How can a small protein hold on to a surface that mixes oily side chains with charged and polar ones? Burying hydrocarbon is favorable, but every polar group covered along with it loses water and needs a new partner. The surface here belongs to an ankyrin repeat domain-containing protein from Sodalis.

Target sequence: MTIQILLNHNDIDINRGDQLGFTPLMRAAQGNHHAAIAELLTHPAIAINLRNISGMSALSLAVERGHTEAVQQLLSVAGVTIQQRDNAGRTPLTLAQHGRHPRIAALLERYAADAAVPR

Starting binder, 63 residues: SMSARLRREVRAAAREIEDWYRENPEYADPKPIPIAEDLEEELRNLTVRLAVLLIKLQRAEAA

This is the structural model for those sequences.
Amino acid sequence: MTIQILLNHNDIDINRGDQLGFTPLMRAAQGNHHAAIAELLTHPAIAINLRNISGMSALSLAVERGHTEAVQQLLSVAGVTIQQRDNAGRTPLTLAQHGRHPRIAALLERYAADAAVPR
Amino acid sequence: SMSARLRREVRAAAREIEDWYRENPEYADPKPIPIAEDLEEELRNLTVRLAVLLIKLQRAEAA
């Protein structure tokens, strides 16, 4: 799989993964490029929950790297999923705990509590 | 035009990513392997630049 499809002038796909399944959002999250994350999140078709070939989402990658700012940005998006397991069975919370990222773990726990609020 | 300039920049940025994989063929395998940190940072920067250009292009063409 290549990025040649992105060069089709009539079909721009902001969610197209590279050969490892990394989307632009995943790479921005992995690198804590918060300005690029903000730009990408303005795109109405952005798919925030896609997974690369390792089963990791943009959120998982930001959590693994300890990028609190990127995590906060991603958690601000309606519909972001915090319960998906990667191919090793790890969730974002277990990634934060294993990586000793207590601020990120707290953010994820707060988000989970808010999502559990009764309708 | 802005749209024509942005299309050229998108094509050039995409080509840089394709060149990265051509120069590092062991990472083009669908089986995941660890990428050396300096090579991975290079790929990240190329990918982020492409993403920003794509958004600018879409905005220019939607106007």
């Amino acid at each position: 799989m290549t990025i040649q499809i992105l060069l089709n002038h009539n079909d721009i796909d902001i969610n197209r993964g590279d050969q490892l399944g990394f989307t632009p959002l995943m790479r921005a999250a992995q690198g804590n490029h918060h300005a690029a994350i903000a730009e990408l999140l303005t795109h109405p078709a952005i798919a925030i929950n896609l997974r690369n070939i390792s089963g990791m989402s943009a959120l998982s990658l930001a959590v693994e790297r300890g990028h609190t700012e990127a995590v906060q940005q991603l958690l601000s998006v309606a519909g972001v999923t915090i319960q998906q397991r990667d191919n090793a069975g790890r969730t974002p919370l277990t990634l934060a705990q294993h990586g000793r990222h207590p601020r990120i773990a707290a953010l994820l726990e707060r988000y989970a509590a808010d999502a559990a609020v009764p309708r | 035009s802005m749209s024509a300039r942005l299309r050229r920049e998108v094509r050039a940025a995409a080509r840089e990513i394709e060149d990265w994989y051509r120069e590092n063929p062991e990472y083009a395998d669908p089986k995941p392997i660890p990428i050396a940190e300096d090579l991975e940072e290079e790929l990240r920067n190329l990918t982020v630049r492409l993403a920003v250009l794509l958004i600018k292009l879409q905005r220019a063409e939607a106007a």

Every structure and every effect on binding described here is computed, and none is measured. Each round mutates the working design, the best so far, and is compared with it. At first this is the starting binder, which has no reliable placement on the target. Target residues are always identified as such, and all others are the binder's.

Q: Is E40S, in the binder's second helix, predicted to enhance affinity, reduce it or be neutral?

A: It is predicted to reduce affinity. Serine shortens the side chain and removes a negative charge, but neither version docks reliably, so contacts cannot explain the loss.

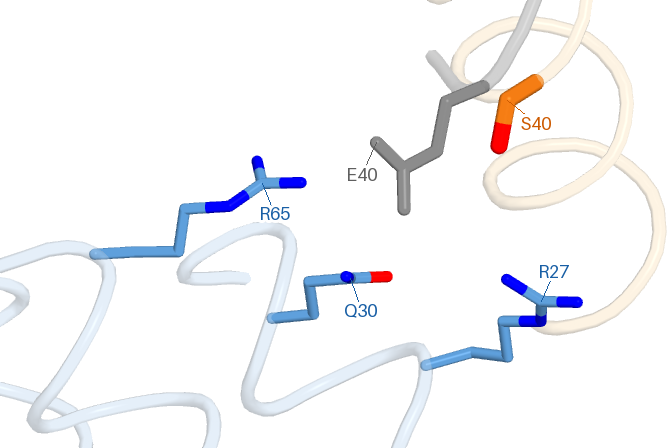
E40S near target R27, Q30 and R65, with the old side chain in gray, the new one in orange and target residues in blue. Only one of the repeated predictions is pictured each time, with dashes for its possible hydrogen bonds; the text goes by what most predictions agree on, which may be fewer bonds.

Q: Is E18K+R59N, with one mutation in each helix, a stronger binder?

A: No, it is predicted to be weaker. The pair reverses one charge and removes another. With the placement still uncertain, neither mutation can be singled out.

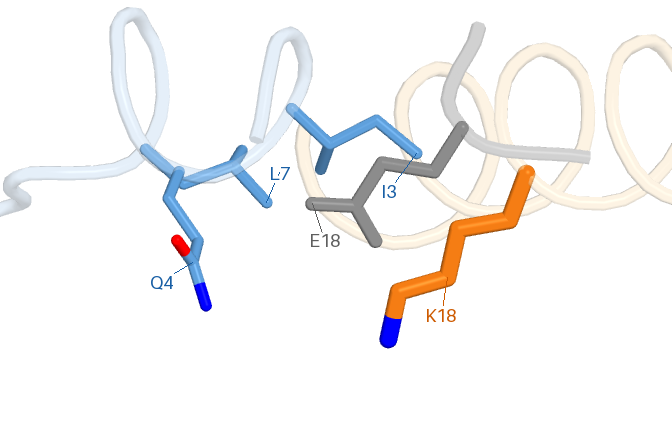
E18K with target I3, Q4 and L7.

Q: Does L54Q, in the second helix, bring about stronger binding?

A: Yes, stronger binding is predicted, and L54Q enters the working design. The binder now takes a defined position, with Q54 lying against target I12 and hydrogen bonding to the backbone of target H9. Glutamine's amide can do this where leucine cannot, which may help settle the binder at this stage.

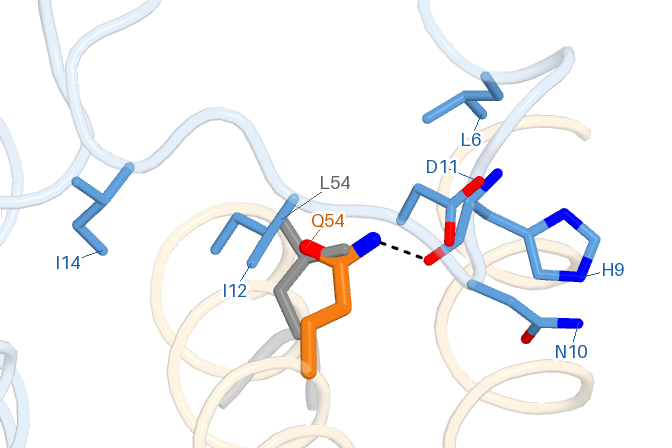
L54Q with target H9, I12 and their neighbors.

Q: Is I17K, in the first helix, expected to gain or lose affinity?

A: It is expected to lose a great deal. I17 has no lasting contact with the target, yet with lysine there the docking becomes uncertain. Perhaps the isoleucine supports the binder's own fold, which a charge would disturb.

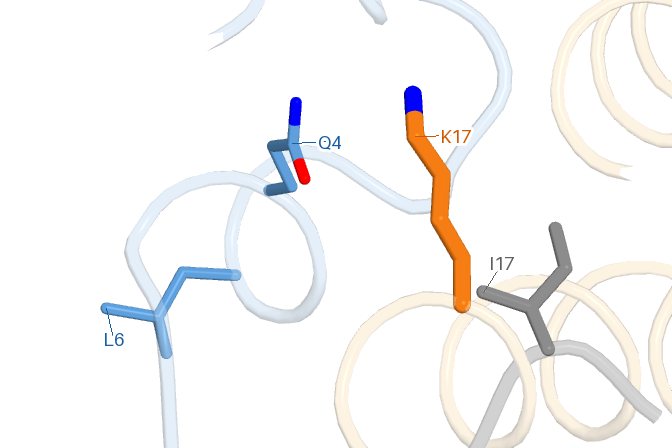
I17K with target Q4 and L6.

Q: Is A51Y, in the second helix, bad news for binding?

A: Yes, very bad news in the prediction. A51 rests against target P24, and tyrosine leaves no dependable binding arrangement. A methyl group lets the helix approach closely, whereas an aromatic ring probably finds no room.

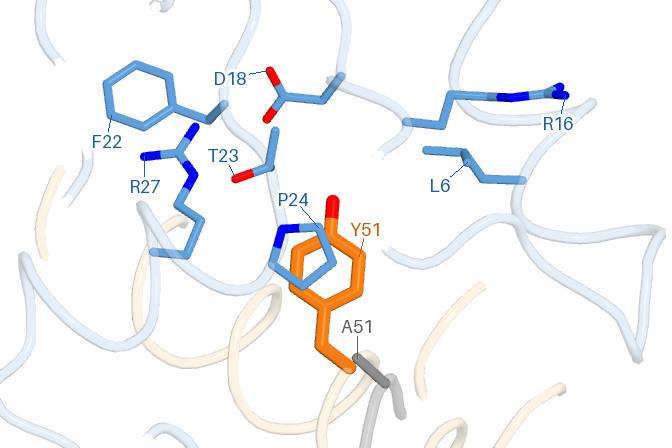
A51Y with target P24, F22, R27 and nearby residues.

Q: How would you classify A51K+I55K, both in the second helix?

A: As strongly affinity-reducing, by the model. A51 meets target P24, while I55 nestles among target I14, L40 and H43. With two lysines, no clear placement survives. Burying charges on this largely nonpolar patch is probably costly, though the round cannot divide the cost between them.

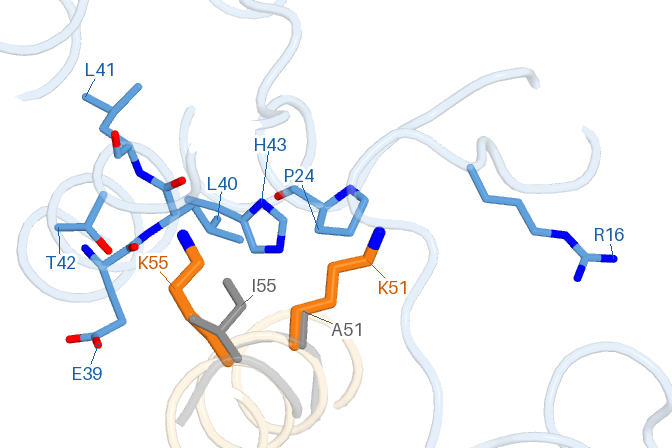
A51K+I55K laid onto the earlier design's pose, with target P24, E39, L40 and H43.

Q: Does E18I+R44V, one change per helix, make a stronger binder?

A: No, a far weaker one is predicted. E18 has no persistent target partner. R44 hydrogen bonds to target Q30 and touches target R27, but brings its positive charge close to target R27 and R65. Valine removes both that charge and the ability to hydrogen bond, and the variant no longer docks convincingly. Either mutation could be responsible.

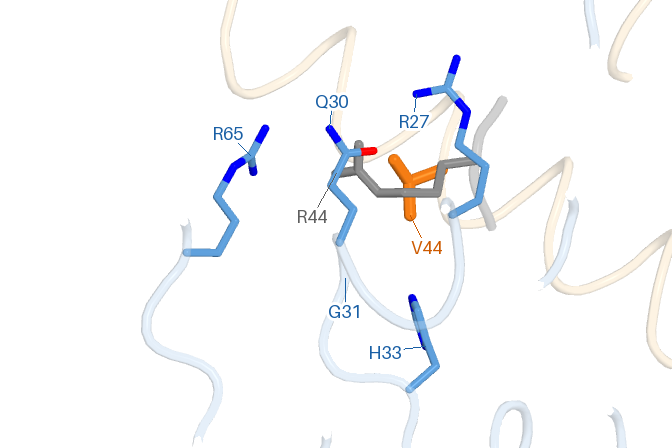
R44V with target R27, Q30 and R65.

Q: Does R44I+R59F, within the second helix, strengthen binding?

A: No, predicted binding weakens, and the placement is again unsure. Besides R44's hydrogen bond, the pair gives up R59's salt bridge with target E39 and hydrogen bond to target T42. Hydrophobic side chains can replace none of these, a plausible cause, although the two effects remain entangled.

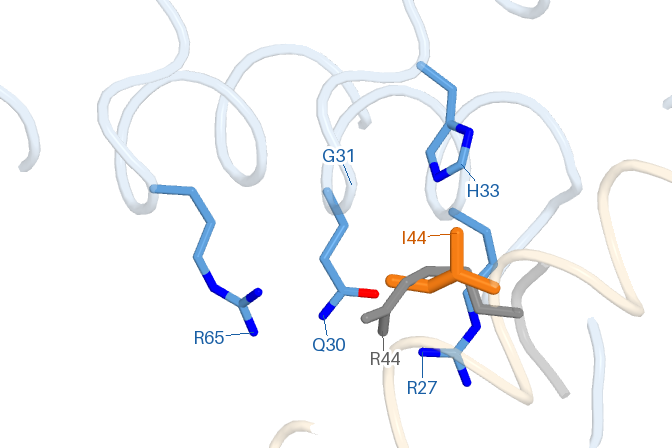
R44I with target R27, Q30 and R65.

Q: Would you expect R44N to gain or lose affinity?

A: A large gain is expected, and R44N is carried forward. Asparagine keeps the hydrogen bond to target Q30, stays against target R27 and now hydrogen bonds to it too. E40 also gains a salt bridge with target R65. The likely lesson is that this spot suits a polar group that does not repel the target's arginines.

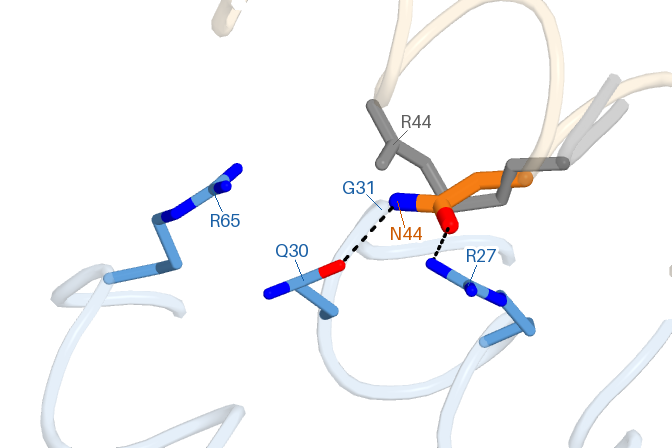
R44N with target R27, Q30 and R65.

Q: Is E40D+N44D, a turn apart on the second helix, bad news?

A: Yes, predicted binding falls sharply. D44 forms a salt bridge with target R27 and still bonds to target Q30. D40 keeps its bridge to target R27 and adds a hydrogen bond to target Q30, but loses target R65. Elsewhere, I35 meets target L20. Aspartate's shorter reach or the crowding of two acids may be at fault, but these favorable-looking contacts do not readily explain so large a drop.

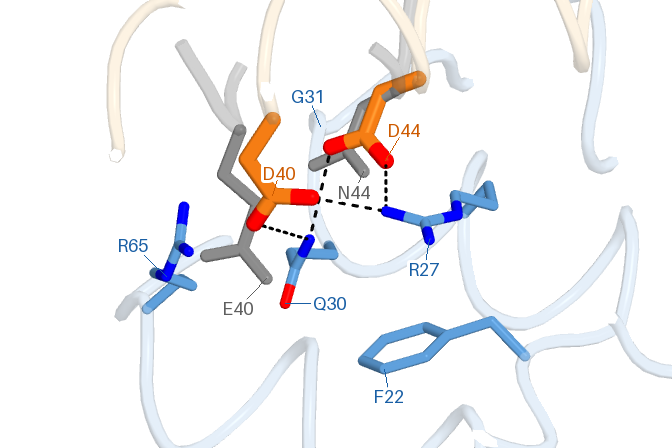
E40D+N44D with target R27, Q30 and R65.

Q: Is the reversion Q54L enhancing, reducing or neutral?

A: Neutral in the prediction, so Q54 stays. By now the glutamine only leans on target I12, without its earlier hydrogen bond. Leucine contacts target L6 instead, while Q58 takes up target I12. Glutamine's early advantage apparently depends on the rest of the design.

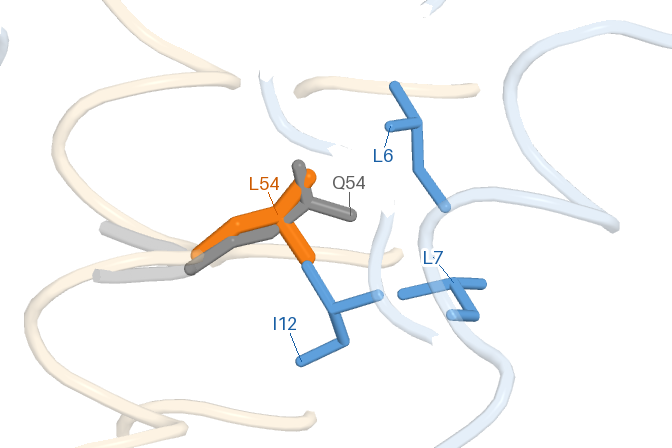
Q54L with target L6, L7 and I12.

Q: Is Y27T, in the loop between the helices, a stronger binder?

A: No, it is predicted to bind about as well, and Y27 is retained. Tyrosine only grazes target Q19, while the threonine variant makes a backbone hydrogen bond to it. That bond needs no particular side chain, which may explain the tolerance.

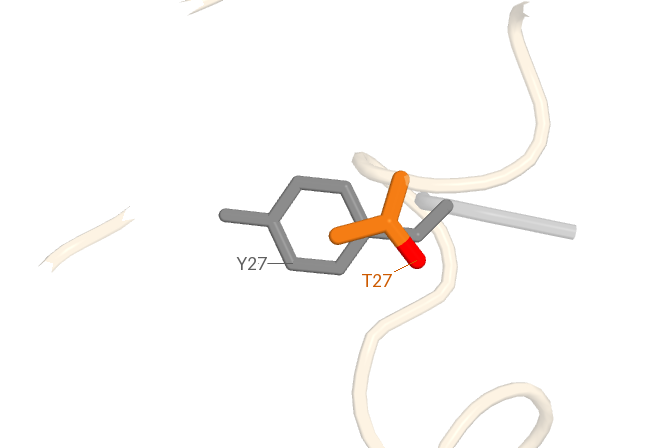
Y27T, with no target residue close enough to be drawn.

Q: Does P30R+N45A, in the loop and second helix, bring about tighter binding?

A: Yes, the model has binding tighten, and both mutations join the working design. P30 scarcely reaches target Q19, whereas the longer arginine lies against it. Alanine gives up N45's hydrogen bond to target H33 and only brushes that residue. Better loop contact or alanine's preference for helices might outweigh the lost bond, but neither mutation is tested alone.

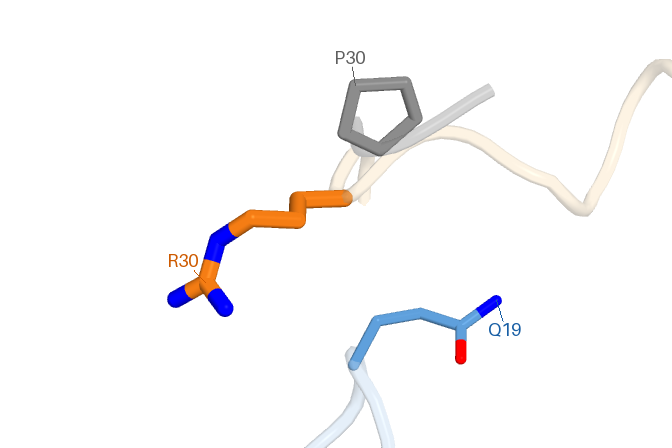
P30R with target Q19.

Q: Is E40L predicted to gain or lose affinity?

A: It is predicted to lose affinity. Leucine preserves the contact with target Q30 but cannot form glutamate's salt bridges with target R27 and R65. E37 steps in to pair with target R65, seemingly an incomplete substitute.

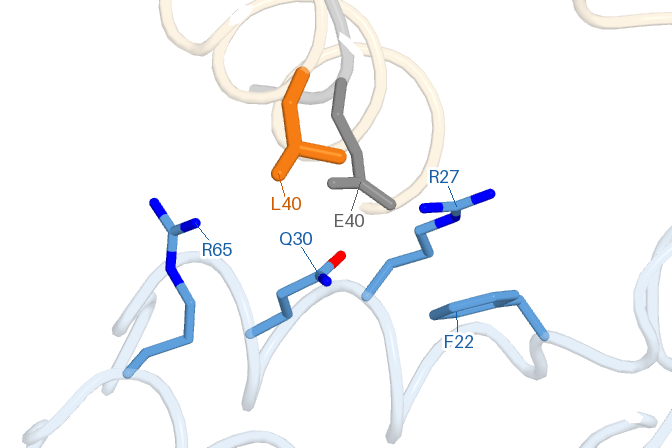
E40L with target F22, R27, Q30 and R65.

Q: Is D29G+Q58E, in the loop and late in the second helix, bad news for binding?

A: No, it is predicted to be good news, and both are kept. E58 retains the hydrogen bond to target H43 and now fits against target I12 and H43. G29, like D29, makes only glancing contact with target Q19, and it skims target L20. The gain comes despite losing Y21's hydrogen bond to target Q19 and E40's bridge to target R27. A snugger fit at 58 or a more flexible loop could account for it.

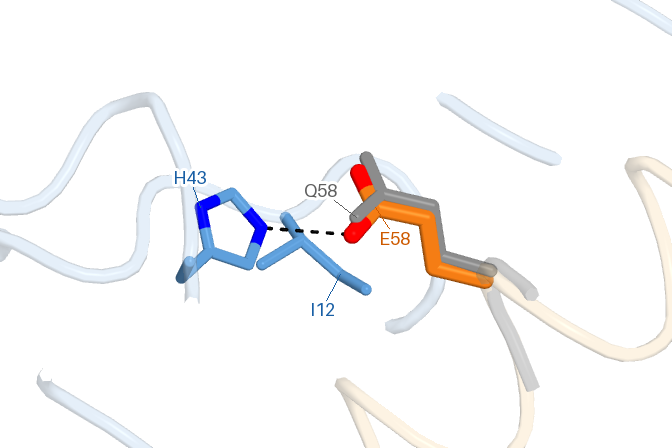
Q58E with target I12 and H43.

Q: Which class does E40Q fall into: enhancing, reducing or neutral?

A: Reducing, by a wide predicted margin. Glutamine hydrogen bonds to target Q30, but the salt bridge with target R65 disappears. T47 also loses touch with target R27, and E58 with target I12. Since glutamine is nearly glutamate's size, the missing charge is the likely cause.

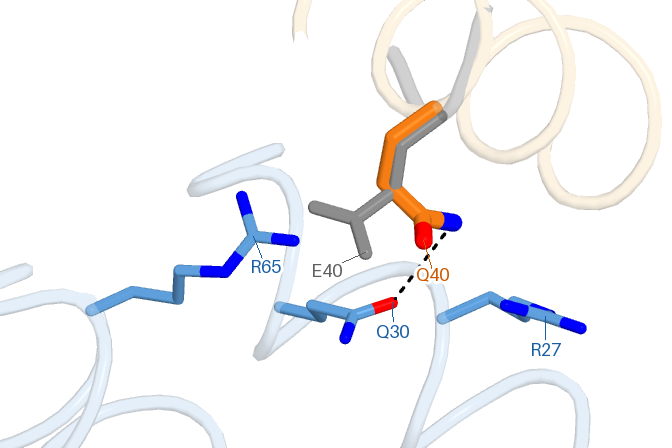
E40Q with target R27, Q30 and R65.

Q: Is the loop variant K31L a stronger binder?

A: No, its predicted affinity is about the same, so K31 remains. Both side chains hardly meet target L20. E40 regains its bridge to target R27 without evident benefit, suggesting that this pairing is secondary.

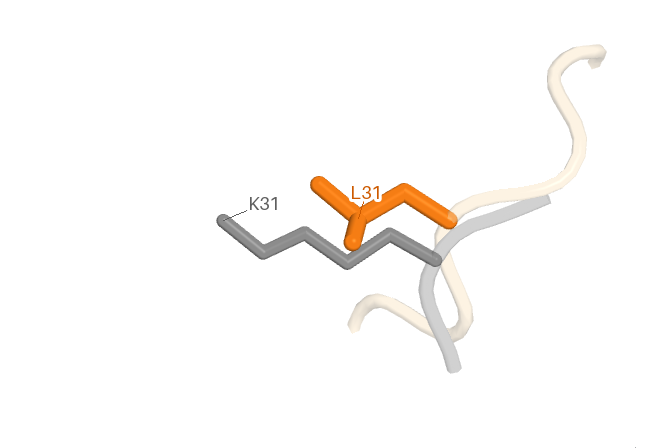
K31L, with no target residue near enough to appear.

Q: Does E58T bring about stronger binding?

A: No, binding is predicted to weaken. Threonine loses both the packing and the hydrogen bond with target H43 and makes only faint contact with target I12. I55 also slips off target E39 and L40. The shorter, branched side chain probably cannot hold this end of the helix in place.

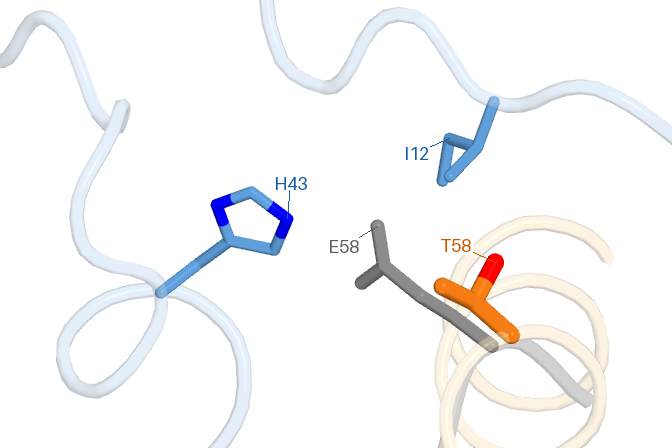
E58T with target I12 and H43.

The best design overall carries D29G+P30R+R44N+N45A+L54Q+Q58E. It is predicted to bind far better than the starting binder, with a confidently modelled interface.

Final sequence: SMSARLRREVRAAAREIEDWYRENPEYAGRKPIPIAEDLEEELNALTVRLAVLQIKLERAEAA

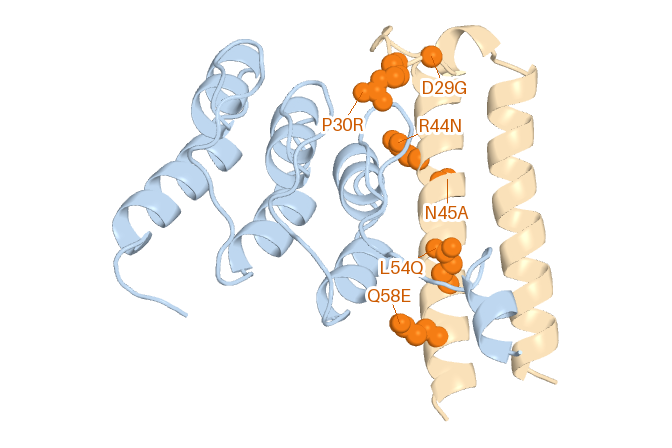
The final complex, with the target in pale blue, the binder in pale orange and side chains that differ from the start as orange spheres.

The predictions favor a binder whose second helix carries the interface. Facing target R27, Q30 and R65, they favor glutamate at 40, with the charge and length to reach target R65, and a neutral hydrogen bonder such as asparagine at 44. In the middle, they favor a small residue at 51 against target P24 and a hydrophobic one at 55 against target I14 and L40. V48 and V52 add packing on target A36, though neither is varied. At the far end, glutamate at 58 reaches target I12 and H43, R59 pairs with target E39, and 54 accepts glutamine or leucine. Loop positions 27 and 31 tolerate the substitutions tried.

The predictions disfavor arginine at 44, loss of the charge at 40, bulk at 51, a short side chain at 58 and lysine at 17. From paired mutations only, they also caution against lysines at 51 and 55, aspartates at 40 and 44, and hydrophobic replacements at 44 and 59.